Designing a nanobody against a glutamine amidotransferase

The target is a glutamine amidotransferase from Alphaproteobacteria, and the sequence used may be a single domain of it.

Target sequence: MFTLTISDKPIAITNADEEEARELLMSEDFKEDLKYLESEGAPIWDGFATLNVRPATEEEKAEFEGADFDDEEDEDDDEEDGPYIMFLVDVTDPDEADED

Starting nanobody: QVQLVESGGGLVQPGGSLRLSCAASGFNSKLQYGAHMGWFRQAPGQGLEAVAAIRLLPRRTYYADSVKGRFTISRDNSKNTLYLQMNSLRAEDTAVYYCAASLGFYPGYFEYYHYWGQGTLVTVSS

Predicted structure:
């Protein structure tokens, strides 16, 4: 599992392999979404802070494994799960602005 | 377990409107990048056709050319319910409409749907 950090802060984790994780988490589409989506009242990424992809820590893996994704107990042999990307921070979509 | 239940189908005259609903249960409320829902349809004697899709985070909407400007996909965030507002209905819109969802990331908007409803029939006839 691999984690994206912004200025060493863990932001998102994926179960993709290293090559696919770097492609997805460093893609221009994902970067644009990081500048659009918010956490704690500000964009997740300012467009300038250092992005890094590294192996996930055991704590980050535990948080990912604790999430209630579609479990594998009903898995058919011929089906493959797509990669999951989970945010490790609270995320708000400005177009679905909160009512607080 | 994700479950999808469609409703709102029926008989309507050409030029009329219908609103389809898809109640999702077991759909994880934790925000996952790339999760998406969509509407598909199958007319008699035809293959499955993509109609509209919505990505949940960030919210993005996509439409087939055949329905653009007539149909609107939306989601009620508080009730985890997907809608399809169908206006200016035509005879060729007659089909069984299916709600579908995916929790994983996929590059396409109309591909890789793992969860499907049972369908609701829409008939557009004079």
């Amino acid at each position: 599992m691999f984690t994206l950090t912004i200025s060493d802060k863990p932001i998102a984790i994926t179960n993709a392999d290293e090559e696919e994780a770097r492609e997805l988490l460093m893609s221009e589409d994902f970067k644009e979404d990081l500048k659009y989506l918010e956490s704690e009242g500000a964009p997740i990424w300012d467009g300038f802070a250092t992005l890094n992809v590294r192996p996930a820590t055991e704590e980050e893996k535990a948080e990912f494994e604790g999430a209630d994704f579609d479990d594998e107990e009903d898995e058919d042999d011929d089906e493959e799960d797509g990669p999951y990307i989970m945010f490790l921070v609270d995320v708000t979509d400005p177009d679905e602005a909160d009512e607080d | 377990q994700v479950q999808l239940v469609e409703s709102g189908g029926g008989l309507v005259q050409p030029g009329g409107s219908l609103r389809l609903s898809c109640a999702a249960s077991g759909f994880n409320s934790k925000l996952q990048y790339g999760a998406h829902m969509g509407w598909f349809r199958q007319a008699p004697g035809q293959g499955l056709e993509a109609v509209a899709a919505i990505r949940l985070l960030p919210r993005r909407t996509y439409y087939a050319d055949s329905v653009k400007g007539r149909f609107t996909i939306s989601r009620d965030n508080s009730k985890n319910t997907l809608y399809l507002q169908m206006n200016s209905l035509r005879a060729e819109d007659t089909a069984v409409y299916y709600c579908a969802a995916s929790l994983g990331f996929y590059p396409g908007y109309f591909e890789y749907y793992h969860y499907w409803g049972q369908g609701t029939l829409v008939t557009v006839s004079s």

The site on the target spans helical residues (L24, F30, D33, Y36), a strand (I85 to F87) and loops rich in aspartate and glutamate. Numbering is sequential along each chain and follows no antibody scheme. Below, residues belong to the nanobody unless marked as the target's.

Every structure and every effect on binding described here is computed, not measured. Each candidate is made from and compared with the current lead, initially the starting nanobody.

1. What do N28L and Q32F do in CDR1, where N28 grazes target D68 and Q32 grazes target Y84 and I85? Prediction: The modelled interface is about as good as before, and the current lead stays. L28 has no stable contact, while F32 rests against target A67, Y84 and M86. The pose shifts, and F105 and Y106 lose hydrogen bonds to the target backbone, perhaps cancelling the added packing.

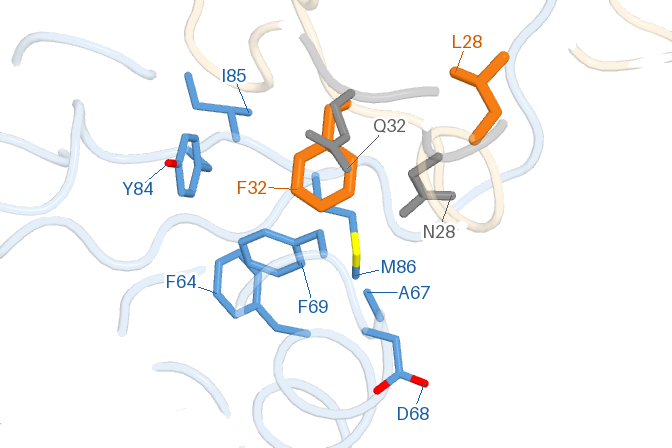
Q32F and N28L near target A67, D68, Y84 and M86, with old side chains gray, new ones orange and target residues blue. The close-ups each come from a single predicted structure, whose polar contacts are dashed; some don't hold up in repeat predictions, and the text doesn't count them.

2. P58 in CDR2 sits against target D33, Y36 and L37, and N28 brushes target D68. What follows from N28W with P58I? Prediction: The modelled interface deteriorates sharply, and no reliable pose emerges. Proline's compact, rigid ring may suit this surface better than a branched side chain, though N28W could also be responsible.

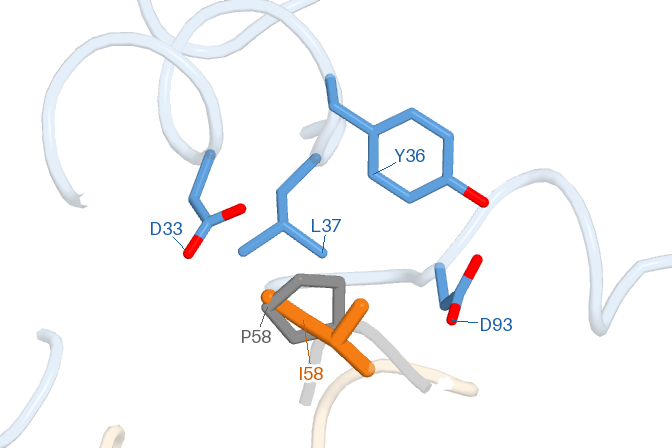
P58I beside target D33, Y36 and L37.

3. What if that same proline changes through P58A, while G104V replaces a CDR3 glycine that skims target P83 and Y84? Prediction: This candidate is inferior by the score. The A58 backbone hydrogen-bonds to target D93, a bond R59 loses, and V104 meets target G82 and Y84. L57 comes away from target L37 and V91, suggesting that proline helps position its hydrophobic neighbour.

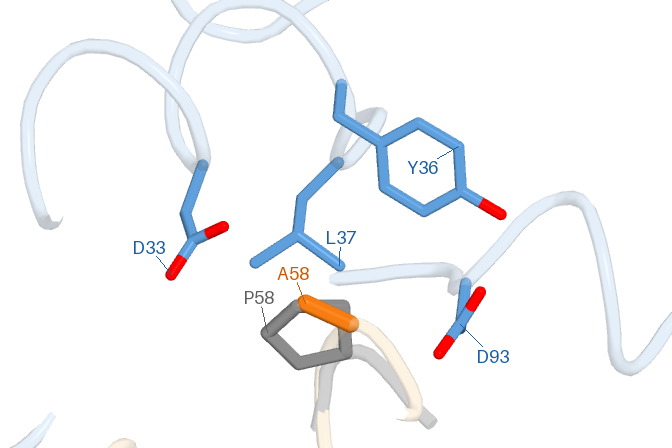
P58A with target D33, Y36, L37 and D93.

4. L57 nestles among target L37, F87 and V91, next to P58 on target D33, Y36 and L37. How do L57I and P58K fare? Prediction: They are expected to reduce affinity greatly. The nanobody cannot be placed with confidence. This part of CDR2 may need a close fit that isoleucine's different branching or lysine's long, charged chain upsets.

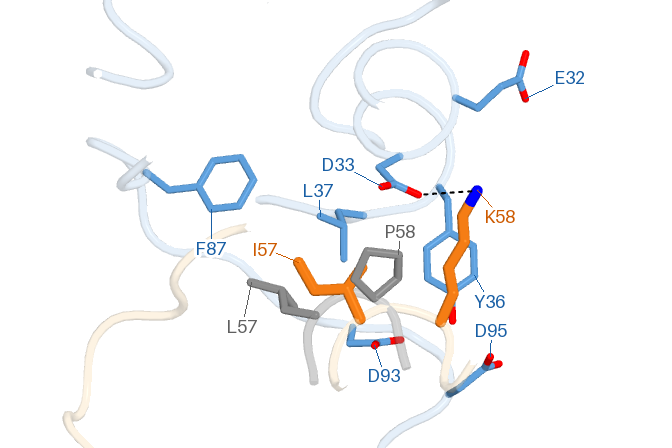
L57I and P58K near target D33, Y36, L37 and F87.

5. Y33 in CDR1 lies against target F30, D33, I85 and F87, hydrogen-bonds to target D33 and pairs backbones with target I85. What comes of Y33K, along with N28Y at the faint contact with target D68? Prediction: The candidate is far inferior by the score and has no dependable pose. Lysine could in principle pair with aspartate, but probably cannot replace the ring's broad packing. The share due to N28Y is unknown.

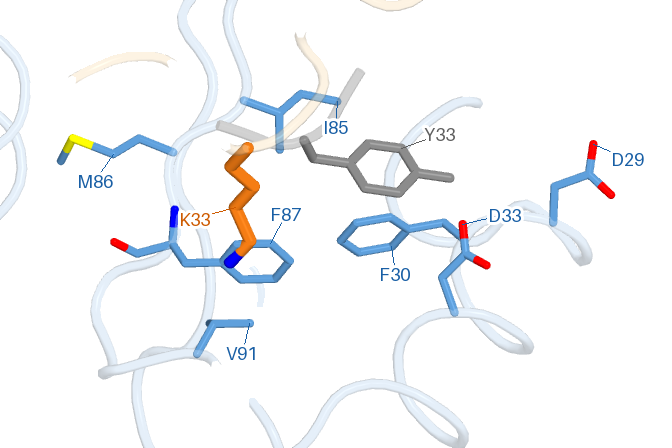
Y33K with target F30, D33, I85 and F87.

6. In CDR3, L103 just reaches target Y84 and Y115 has no lasting contact. What is the effect of L103V and Y115P? Prediction: Expected affinity is essentially unchanged, and neither mutation is kept. V103 settles against target Y84, while Y106 trades its hydrogen bond to target G82 for packing against target P83, plausibly an even exchange.

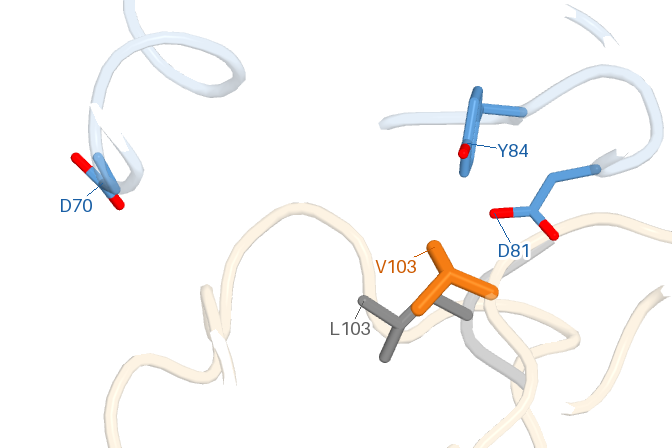
L103V near target D70, D81 and Y84.

7. How does CDR2 respond to L56H and L57F, given that L56 grazes target D93 and E96 and L57 contacts target L37, F87 and V91? Prediction: The modelled interface deteriorates, and the pose becomes uncertain. Phenylalanine may be too bulky for the patch that leucine fits, although the histidine may contribute too.

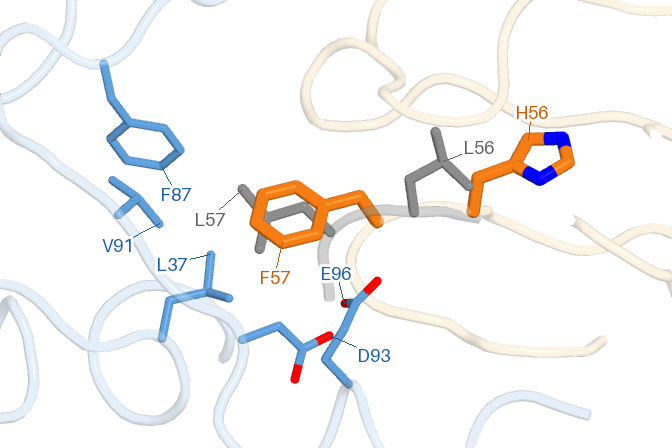
L56H and L57F with target L37, F87, V91, D93 and E96.

8. G104 only skims target P83 and Y84, and Y109 makes no stable contact. What happens with G104R and Y109P? Prediction: The modelled interface improves, making this the current lead. R104 forms a salt bridge with target D74 and lies along target D81, G82 and Y84, while L31 gains a backbone hydrogen bond with target F87. A long, positive side chain likely suits this acidic loop. P109 has no steady partner but could help by stiffening CDR3.

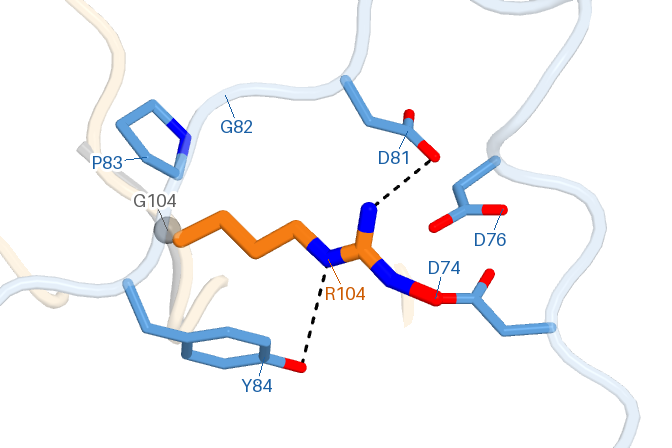
G104R beside target D74, D81, G82 and Y84.

9. R104 bridges to target D74, and H114 in CDR3 hydrogen-bonds to target D81. Where do R104N and H114F leave the design? Prediction: The pair is expected to reduce affinity. N104 hydrogen-bonds to target D81, G82 and Y84, and F114 leans on target E80 and D81. However, the salt bridge goes, the pose shifts, and L31 and Y33 lose their backbone bonds to the target strand. These losses seem to outweigh the new bonds.

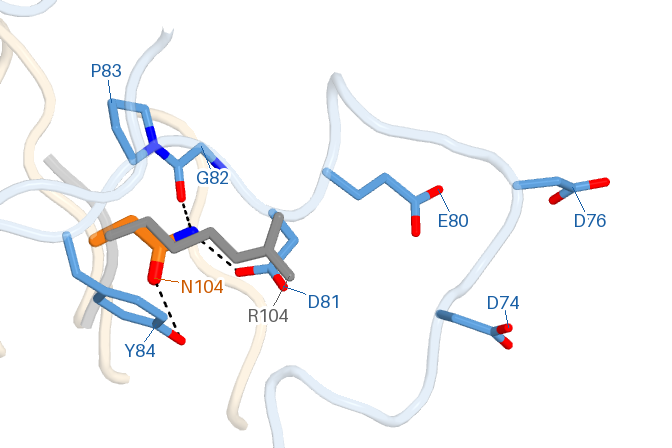
R104N near target D74, D81, G82 and Y84.

10. N28 now has no consistent contact, while Y33 still engages target F30, D33, I85 and F87. What do N28G and Y33I bring? Prediction: The modelled interface deteriorates severely, leaving no trustworthy pose. Isoleucine lacks both the ring and the hydroxyl, so hydrophobicity alone may be insufficient here. Glycine could also loosen CDR1.

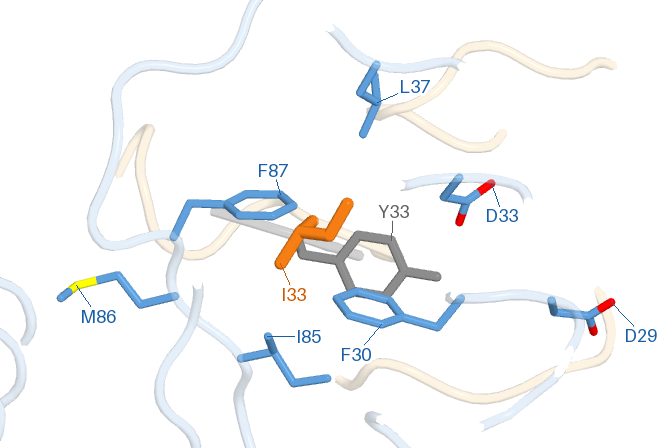
Y33I among target F30, D33, I85 and F87.

11. What results from L103Q and Y112N in CDR3, where L103 rests on target Y84 and Y112 has no regular partner? Prediction: This candidate is superior by the score and becomes the current lead. Q103 only brushes target Y84, as N112 does target D81 and G82. L31 gains packing against target F69, Y84 and M86, but both L31 and Y33 lose their backbone bonds to the strand. The contacts do not clearly explain the gain.

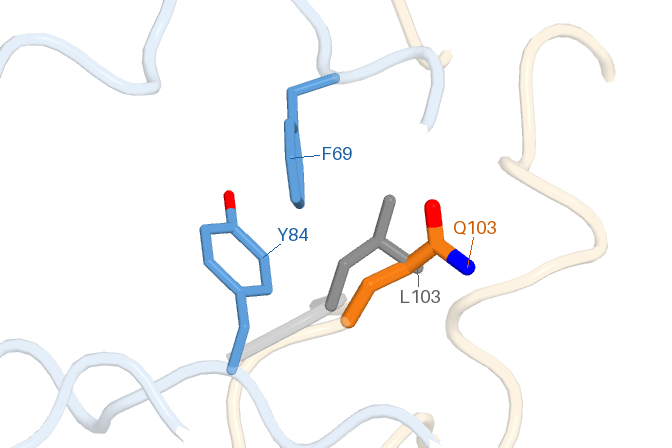
L103Q with target F69 and Y84.

12. In CDR1, L31 lies against target F69, Y84 and M86, and H36 makes no lasting contact. How do L31Y and H36R compare? Prediction: The candidate is about level by the score and is not carried forward. Y31 contacts target F64, D68, Y84 and M86, hydrogen-bonding to the first two, and R36 finds no stable partner. L57 loses contact with target D93. Why the new bonds bring no benefit is unclear.

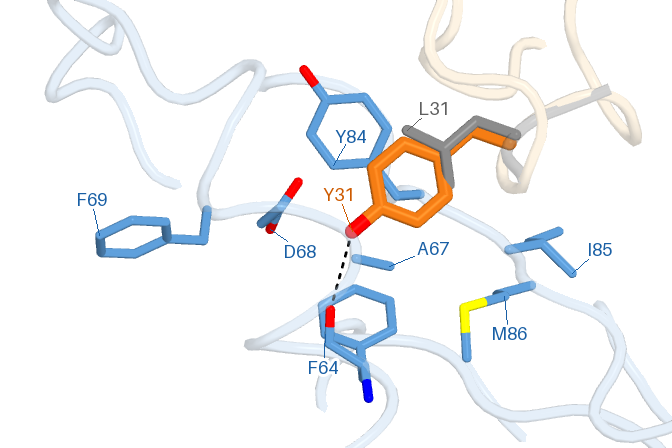
L31Y near target F64, D68, Y84 and M86.

13. Neither Q32 in CDR1 nor P107 in CDR3 touches the target consistently. What do Q32L and P107Y change? Prediction: Expected affinity holds about steady, so the current lead remains. L32 stays unengaged, Y107 just reaches target E23 and L24, and L57 leaves target D93. Neither new side chain seems to bury enough surface to matter.

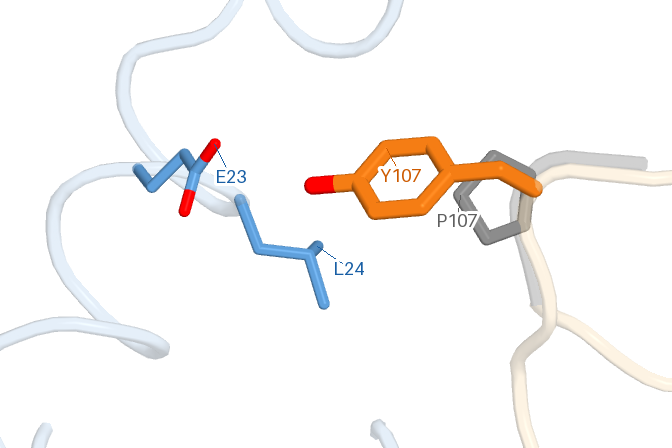
P107Y beside target E23 and L24.

14. R104 now lies along target D81, G82 and Y84, hydrogen-bonding to the last, and N112 grazes target D81 and G82. What if R104G and N112Y restore the starting residues? Prediction: The modelled interface deteriorates. G104 merely skims the target loop and Y112 has no firm contact. Losing arginine's packing and hydrogen bond is a plausible cause, though the mutations cannot be separated.

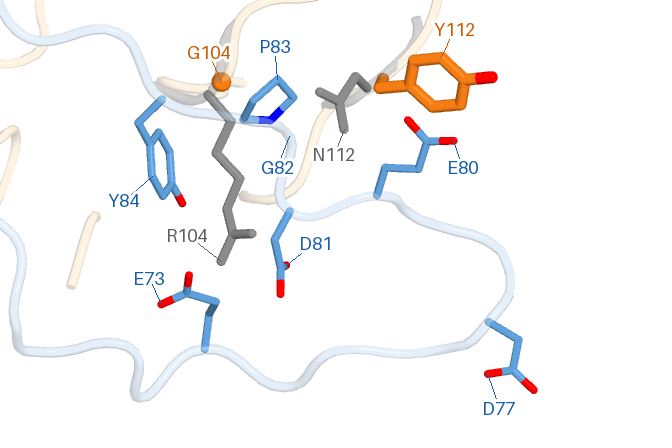
R104G and N112Y with target D81, G82, P83 and Y84.

15. The backbone of R59 in CDR2 hydrogen-bonds to target D93, and R104 holds target D81, G82 and Y84. How do R59P and R104S perform? Prediction: They are expected to reduce affinity substantially. P59 only grazes target D93 and E96, and S104 keeps the packing without the hydrogen bond. L57 loses target V91 and D93, and L31 loses target M86. Proline has no backbone NH to donate, which may unsettle CDR2 while serine weakens the CDR3 contact.

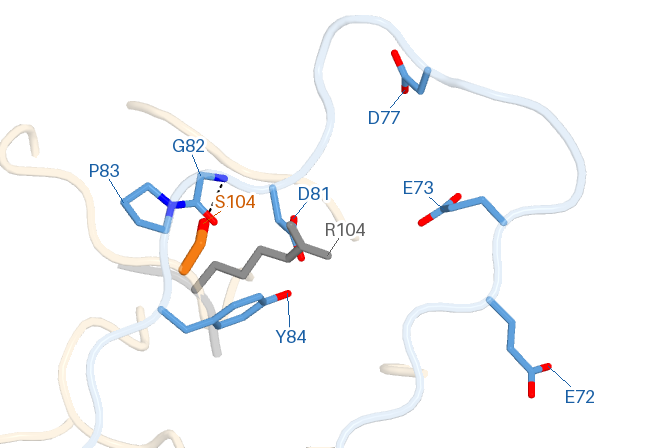
R104S near target D81, G82 and Y84.

16. L31 rests on target F69, Y84 and M86, while Y106 in CDR3 brushes target E80. What does L31Y do alongside Y106D? Prediction: The pair is expected to enhance affinity and gives the new current lead. Y31 pairs backbones with target F87, hydrogen-bonds to target D90 and lies against target D90 and V91. Q32 takes up target F69 and M86, and Y33 regains its backbone bond with target I85. D106 has no stable contact. Closer pairing of CDR1 with the strand may explain the gain, but L31Y sits differently and brings no gain in candidate 12, so its effect appears to depend on the accompanying mutation.

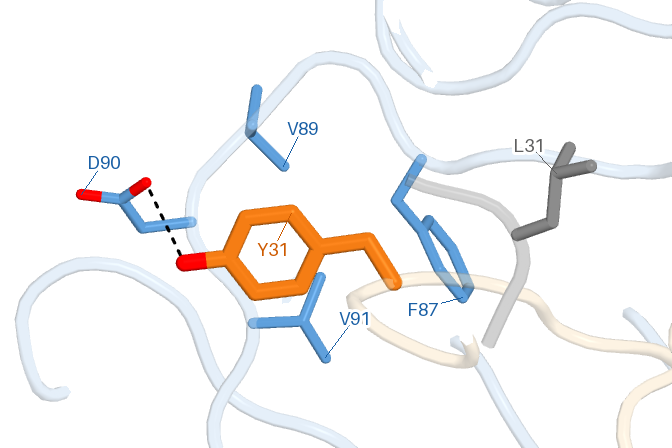
L31Y with target F87, V89, D90 and V91.

17. Y31 engages target F87, D90 and V91, and H114 hydrogen-bonds to target D81. What follows from Y31L and H114D? Prediction: The result is far inferior by the score. The pose shifts, L31 returns to target Y84 and M86, Q32 loses its packing, and the backbone bonds from positions 31 and 33 disappear. D114 has no steady contact. Repulsion from target D81 probably compounds the loss of strand pairing.

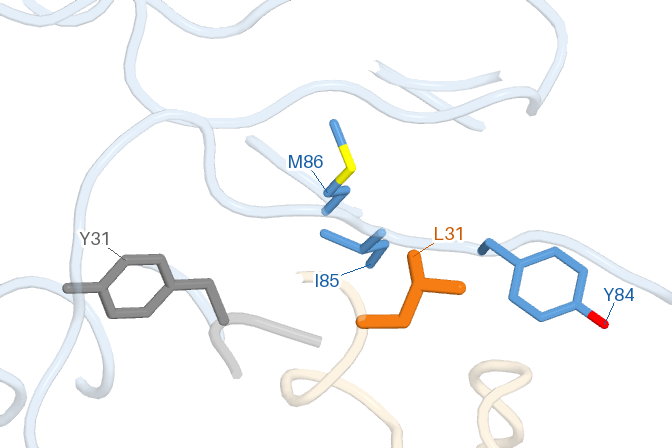
Y31L beside target Y84, I85 and M86.

The best design overall is candidate 16, which carries L31Y, L103Q, G104R, Y106D, Y109P and Y112N. It is far superior to the starting nanobody by the score, and its interface is predicted with confidence.

Final sequence: QVQLVESGGGLVQPGGSLRLSCAASGFNSKYQYGAHMGWFRQAPGQGLEAVAAIRLLPRRTYYADSVKGRFTISRDNSKNTLYLQMNSLRAEDTAVYYCAASQRFDPGPFENYHYWGQGTLVTVSS

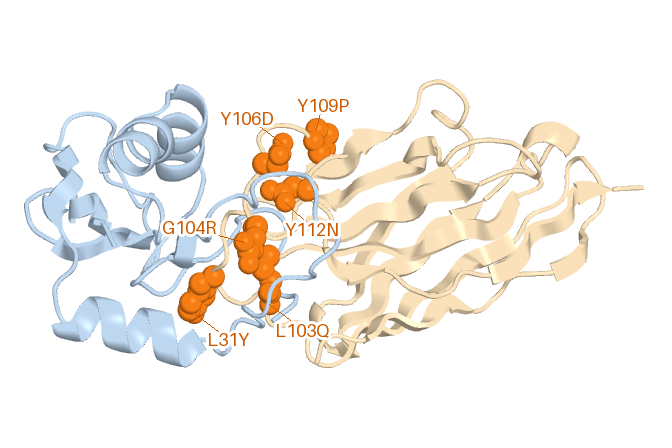
The whole final complex, with the target pale blue, the nanobody pale orange and side chains that differ from the start as orange spheres.

For this target, the predictions favor a CDR1 that pairs its backbone with the strand at target I85 and F87. Y33 supplies a ring for the hydrophobic surface and a hydrogen bond to target D33. Tyrosine at 31 is favored when it reaches target D90 and V91, with Q32 covering target F69 and M86. In CDR2, they favor leucine at 57 against target L37, F87 and V91, compact proline at 58, and a backbone at 59 able to bond to target D93.

Around this core, the models favor positive charges and hydrogen-bond donors facing the acidic residues: R60 at target D33, R59 and framework N77 at target E96, and R104 and H114 at target D81. F105 adds hydrophobic packing against target L24 and I85.

The predictions argue against replacing Y33, L57, P58 or R104, putting proline at 59, or placing an acid at 114, although each warning rests on paired mutations. They also suggest that extra contacts offer little when they cost existing backbone bonds and shift the pose.